# Designing a minibinder against YabP

The target is YabP, a sporulation protein from Bacillota. Its site consists of β-strands and adjoining loops.

Target sequence: MENKGSPLYQLTLTNREVLSATGVLQVESFDDSQIVAATKLGPLVIKGEGLHITHLNLEEGQLTLEGVVSGIQYVEDRKAKLKTRSKGIMDRLFK

Starting three-helix binder: SIEEAIRAINILLQEVLEKKLDEEEAKKLYEKFLEELEDEEEREFLRRQFKGLLRQIRYREAKQ

All structures and binding changes here are computed, with no experimental confirmation. Each round mutates the best design so far. Residues belong to the binder unless labelled as the target's.

## Round 1

Problem: Ile6 contacts target Gln26; Arg55 contacts target Asp32. Would I regret ordering Ile6Leu+Arg55Lys?

Solution: Not really; predicted binding is about level, so neither is kept. The binder shifts: Leu6 adds target Glu28, while Lys55 and Leu53 disengage, perhaps offsetting that gain.

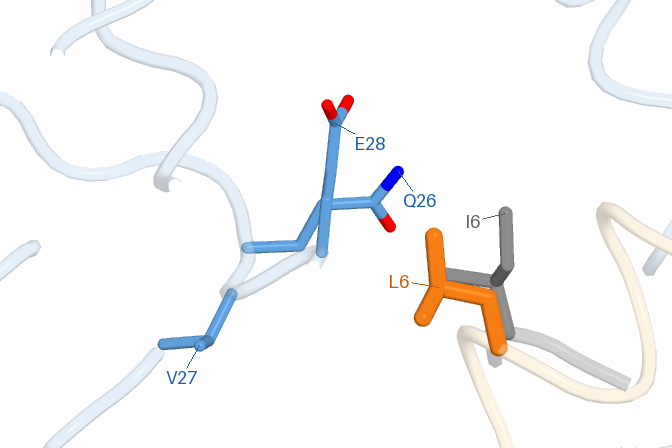
Ile6Leu by target Gln26 and Glu28, with the old binder overlaid on the new pose (old side chain gray, new orange, target blue). Only one of the repeated predictions is pictured each time, with dashes for its possible hydrogen bonds; a bond that most other predictions lack is treated as absent in the text.

## Round 2

Problem: In helix 3, Leu54 lacks steady target contact and Tyr59 touches target His52. Is Leu54Val+Tyr59Trp likely to harm binding?

Solution: No, it is predicted neutral and set aside. Val54 stays unengaged, and tryptophan preserves the aromatic contact.

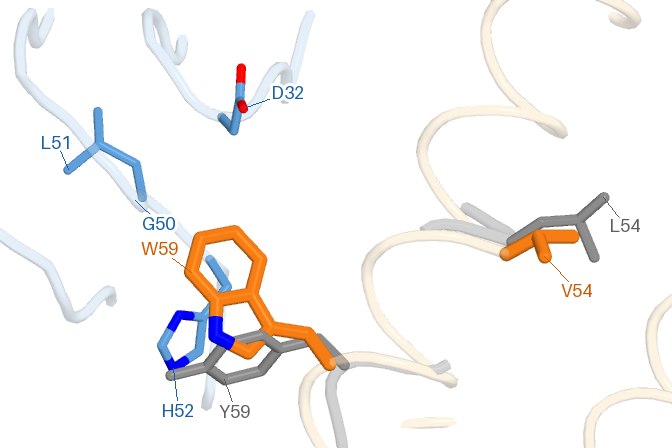
Leu54Val+Tyr59Trp, with target Asp32 and His52.

## Round 3

Problem: In helix 1, Asn10 touches target Gln26, Val27 and Leu58, hydrogen-bonding to the valine's backbone. Glu3 grazes target Lys83; Glu41 is unengaged. Would Glu3Gln+Asn10Tyr+Glu41Gln beat the best design so far?

Solution: Probably not; predicted binding falls far short, and no reliable pose emerges. Tyrosine may be too bulky to replace asparagine.

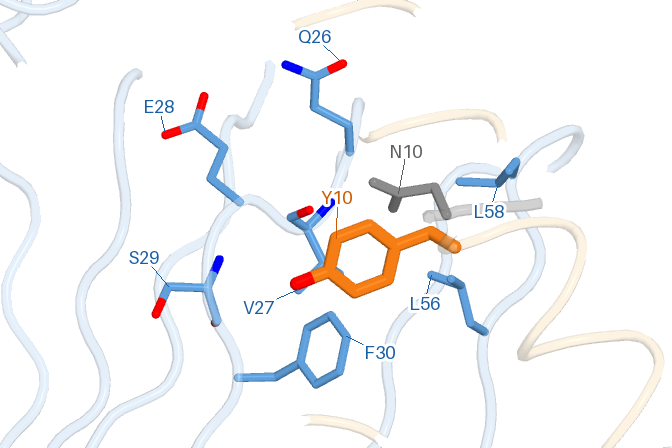
Asn10Tyr overlaid on the earlier pose, by target Gln26, Val27 and Leu58.

## Round 4

Problem: Glu18 in helix 1 grazes target Leu56; Gly52 in helix 3 grazes target Phe30. True or false: Glu18Gln+Gly52Ser boosts affinity.

Solution: True, predicted affinity rises greatly, and both carry forward. Gln18 hydrogen-bonds to target Leu56's backbone, while Ser52 rests against target Phe30 and bonds to its backbone. Satisfying exposed backbone groups probably helps, though neither mutation is tested alone.

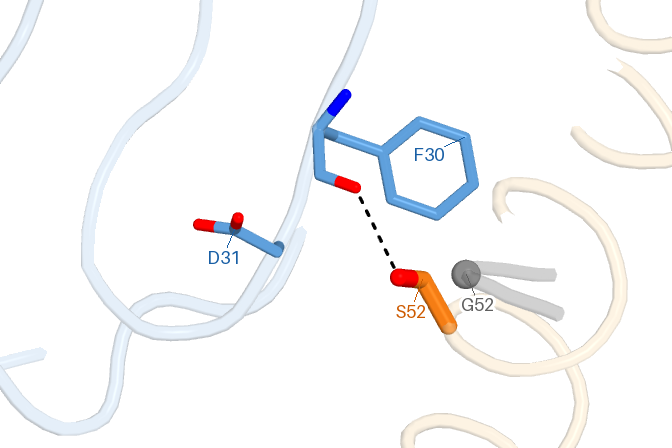
Gly52Ser by target Phe30 and Asp31.

## Round 5

Problem: Asn10 bonds to target Val27, Leu17 lies along target Ile53 through Leu56, and Leu53 touches target Phe30. Before I order Asn10Asp+Leu17Arg+Leu53Ile, does it hurt binding?

Solution: Yes, predicted binding suffers severely, leaving the placement uncertain. Aspartate's side chain lacks asparagine's hydrogen-bond donor, and burying either new charge may be costly.

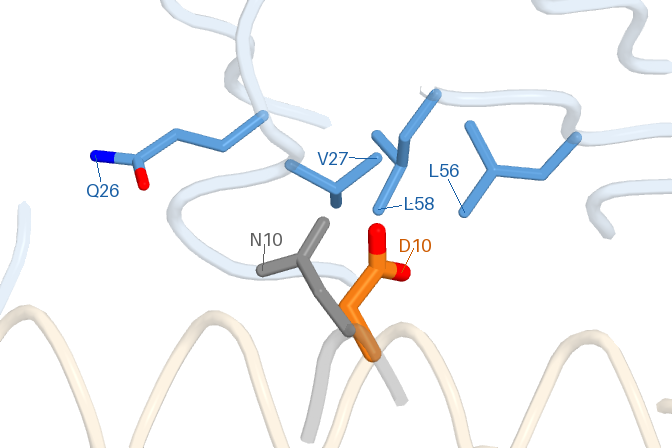
Asn10Asp overlaid on the earlier pose, by target Val27 and Leu58.

## Round 6

Problem: Leu13 nestles among target Val27, Phe30, Ile53 and Leu56. Ile6 touches target Gln26 and Glu28; Tyr59 touches target His52. Would I regret ordering Ile6Met+Leu13Phe+Tyr59Ile?

Solution: Probably; predicted binding worsens. Phe13 keeps only target Phe30 and Ile53, Met6 keeps only target Glu28, and Ile59 disengages. Leu17 loses contacts and Gln18 its bond, suggesting the larger ring displaces helix 1.

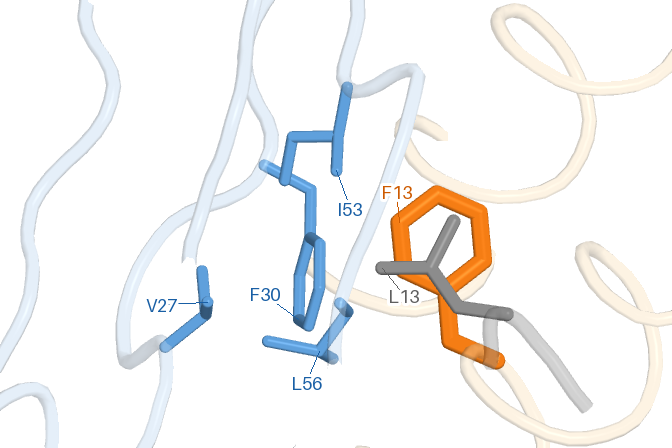
Leu13Phe among target Val27, Phe30, Ile53 and Leu56.

## Round 7

Problem: Asn10 bonds to target Val27; Phe45 brushes target Glu28 and Ser29. Is Asn10Phe+Phe45Val likely to harm binding?

Solution: Yes, the predicted harm is large. Phe10 lies along target Val27 through Phe30 without the hydrogen bond, Val45 is unengaged, and Ile6, Ile9 and Leu13 each lose contact. The new packing apparently cannot compensate.

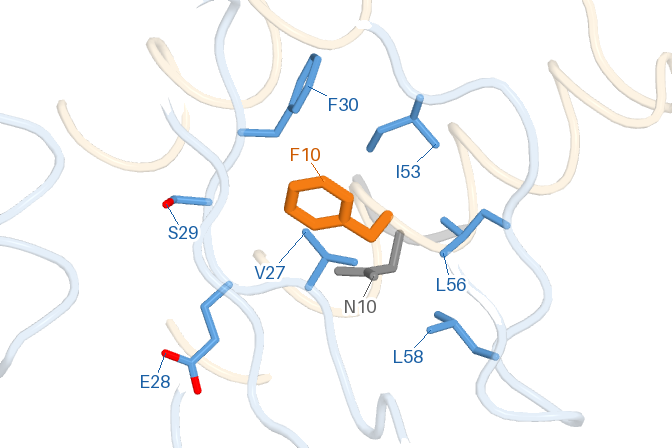
Asn10Phe by target Val27 through Phe30.

## Round 8

Problem: Gln18 bonds to target Leu56; Tyr59 touches target His52. Would Gln18Asn+Tyr59Thr beat the best design so far?

Solution: Probably not; they are predicted about even, so neither mutation stays. The shorter side chains lose both interactions, while Ser52 gains target Asp31. Neither lost interaction seems essential.

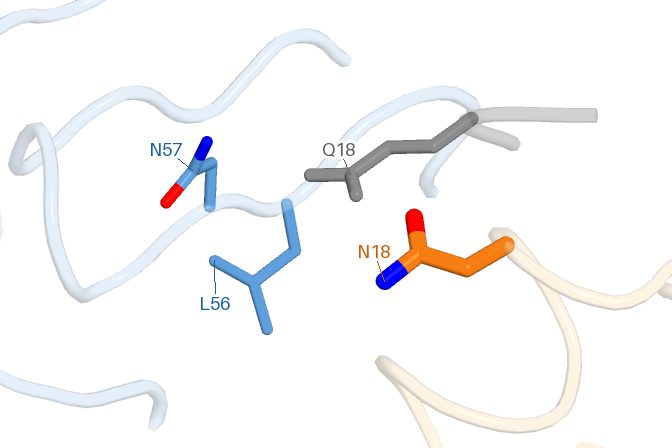
Gln18Asn by target Leu56 and Asn57.

## Round 9

Problem: Ile9 touches target Phe30; Tyr59 touches target His52. True or false: Ile9Ala+Tyr59Trp boosts affinity.

Solution: False; computed affinity stays level, and the pair is dropped. Ala9 disengages and its neighbours lose some packing, but Trp59 holds its contact and Ser52 gains target Asp31, possibly compensating.

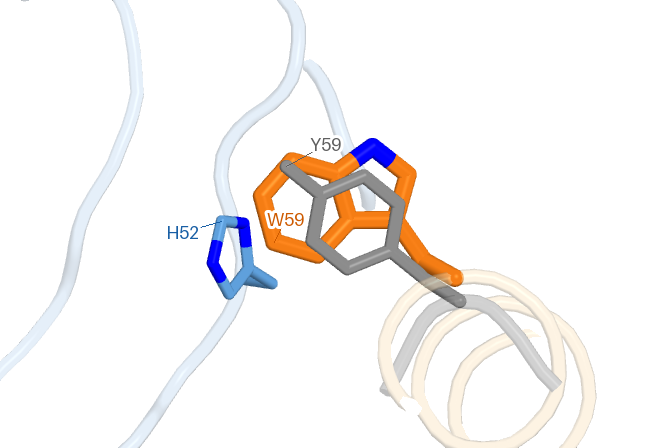
Tyr59Trp by target His52.

## Round 10

Problem: Ser52 bonds to target Phe30; Tyr59 touches target His52. Before I order Ser52Met+Tyr59Trp, does it hurt binding?

Solution: No, it is predicted to help, and both carry forward. Met52 gives up the hydrogen bond and lies against target Phe30 and Asp31; Trp59 retains target His52. Earlier Trp59 variants are neutral, hinting that methionine's longer nonpolar chain contributes.

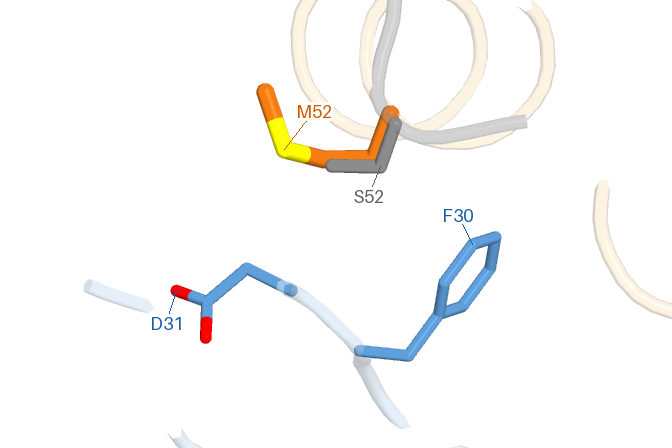
Ser52Met by target Phe30 and Asp31.

## Round 11

Problem: Leu46 lacks steady target contact; Met52 covers target Phe30 and Asp31. Would I regret ordering Leu46Phe+Met52Ser?

Solution: Probably; modelled binding weakens. Ser52 regains its backbone bond but misses target Asp31, and Gln49 loses target Phe30. Reduced packing could be responsible, or Phe46, though unengaged, could disturb helix 3.

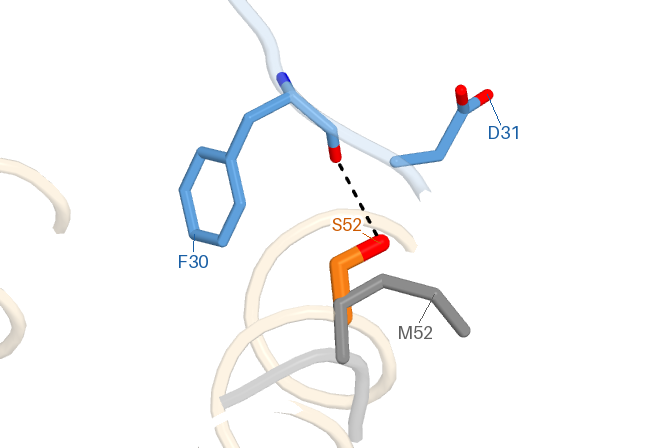
Met52Ser by target Phe30 and Asp31.

## Round 12

Problem: Lys28 in helix 2 is unengaged; Met52 covers target Phe30 and Asp31. Is Lys28Glu+Met52Ser likely to harm binding?

Solution: No, it is predicted neutral and not adopted. Glu28 stays unengaged, Ser52 bonds as before, and Leu53 regains target Phe30. Serine thus seems workable, depending on the accompanying mutation.

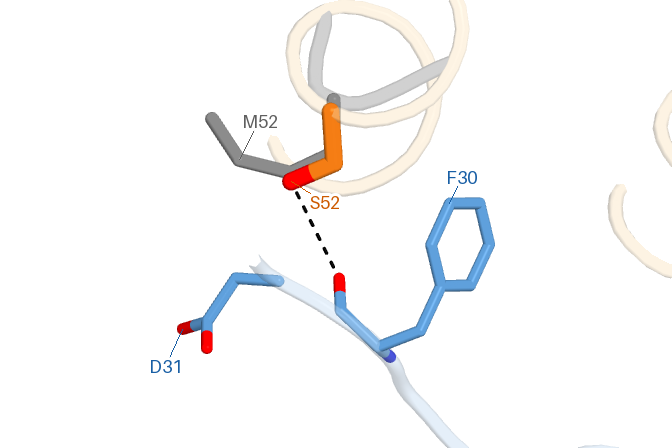
Met52Ser beside target Phe30 and Asp31.

## Round 13

Problem: Ile6 touches target Gln26, while Asn10 and Gln14 bond to the backbones of target Val27 and Leu58, respectively. Would Ile6Leu+Asn10Phe+Gln14Leu beat the best design so far?

Solution: Probably not; predicted binding is far weaker, with no dependable pose. The nonpolar replacements cannot form either hydrogen bond, which plausibly unmoors helix 1.

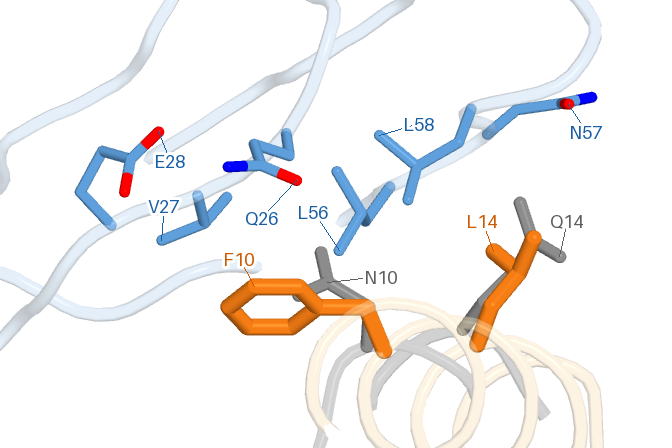
Asn10Phe+Gln14Leu by target Val27, Leu56 and Leu58.

## Round 14

Problem: Ile9 touches target Phe30, Leu13 fills the hydrophobic patch around it, and Gln18 bonds to target Leu56. True or false: Ile9Leu+Leu13Phe+Gln18Tyr boosts affinity.

Solution: False; predicted affinity drops sharply. Leu9 keeps its contact, and Tyr18 even adds a bond to target His55. However, the binder shifts, Phe13 misses target Val27, and Leu17 loses target Ile53 and Thr54, again suggesting crowding at position 13.

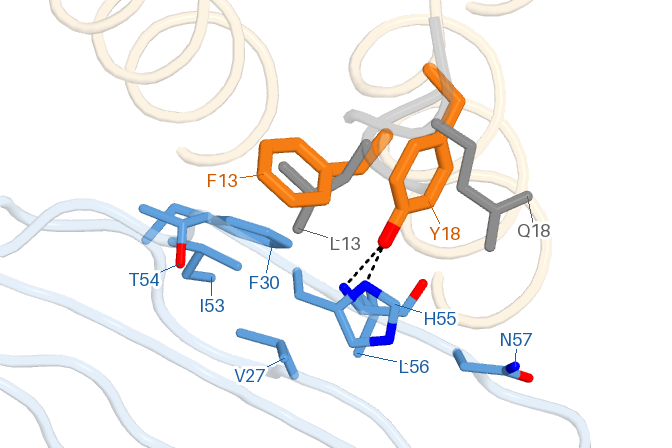
Leu13Phe+Gln18Tyr by target Phe30, His55 and Leu56.

## Round 15

Problem: Lys20 in a loop, Lys27 in helix 2 and Arg48 in helix 3 all lack steady target contact. Before I order Lys20Gly+Lys27Arg+Arg48Gly, does it hurt binding?

Solution: No, predicted binding improves, and all three carry forward. The replacements are also unengaged, so contacts do not explain the gain.

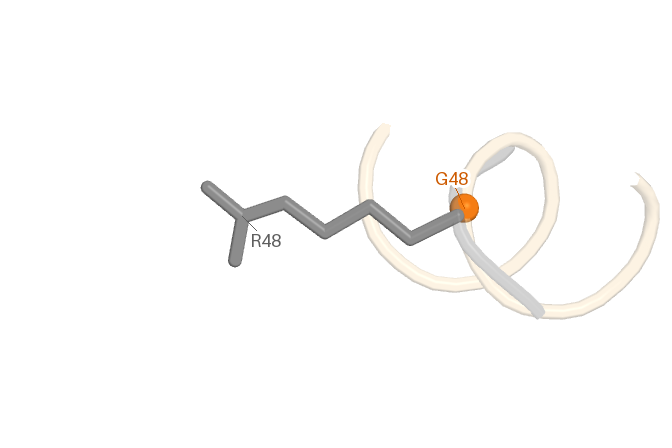
Arg48Gly, with no target residue close enough to draw.

## Round 16

Problem: Gln18 bonds to target Leu56; Trp59 touches target His52 and Thr54. Would I regret ordering Gln18Glu+Trp59His?

Solution: Probably; predicted binding worsens. Glu18 disengages, His59 only grazes target His52, and Gln56 loses target Phe30. Losing the amide donor, shrinking the ring, or both may be responsible.

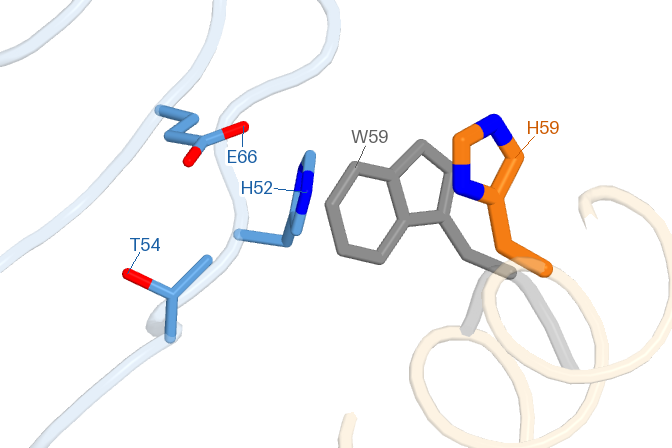
Trp59His by target His52, Thr54 and Glu66.

## What YabP wants from a binder

The best design overall carries Glu18Gln+Lys20Gly+Lys27Arg+Arg48Gly+Gly52Met+Tyr59Trp. Its interface is confidently modelled, and its predicted binding far exceeds that of the start.

Final sequence: SIEEAIRAINILLQEVLQKGLDEEEARKLYEKFLEELEDEEEREFLRGQFKMLLRQIRWREAKQ

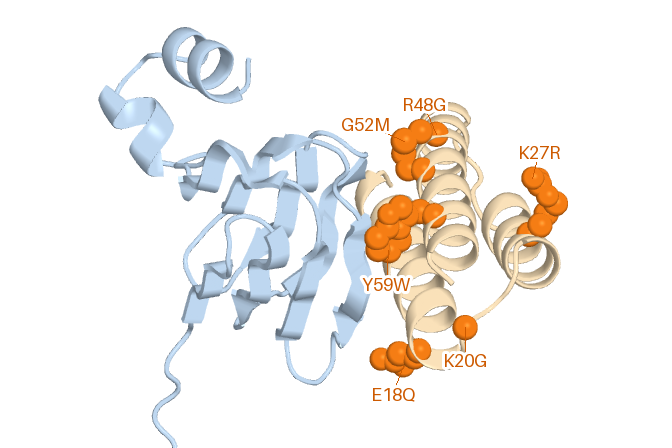
The final complex, with the target pale blue, the binder pale orange and changed side chains as orange spheres.

In helix 1, the predictions favor amides that reach the target's backbone: Asn10, Gln14 and the more replaceable Gln18 bond to target Val27, Leu58 and Leu56, respectively. Among them, leucine suits position 13, against target Val27, Phe30, Ile53 and Leu56, and position 17, along target Ile53 through His55.

In helix 3, they favor methionine or serine at 52 against target Phe30, which Gln49, Leu53 and Gln56 also surround. Trp59 covers target His52 and Thr54, though that position tolerates some change, and Lys63 forms a salt bridge with target Glu66.

They disfavor variants with aromatics or aspartate at 10, phenylalanine at 13, leucine at 14, arginine at 17 or glutamate at 18. Each comes with other mutations, so the firmest warnings are the repeated ones: avoid replacing Asn10 or putting a bulky ring at 13.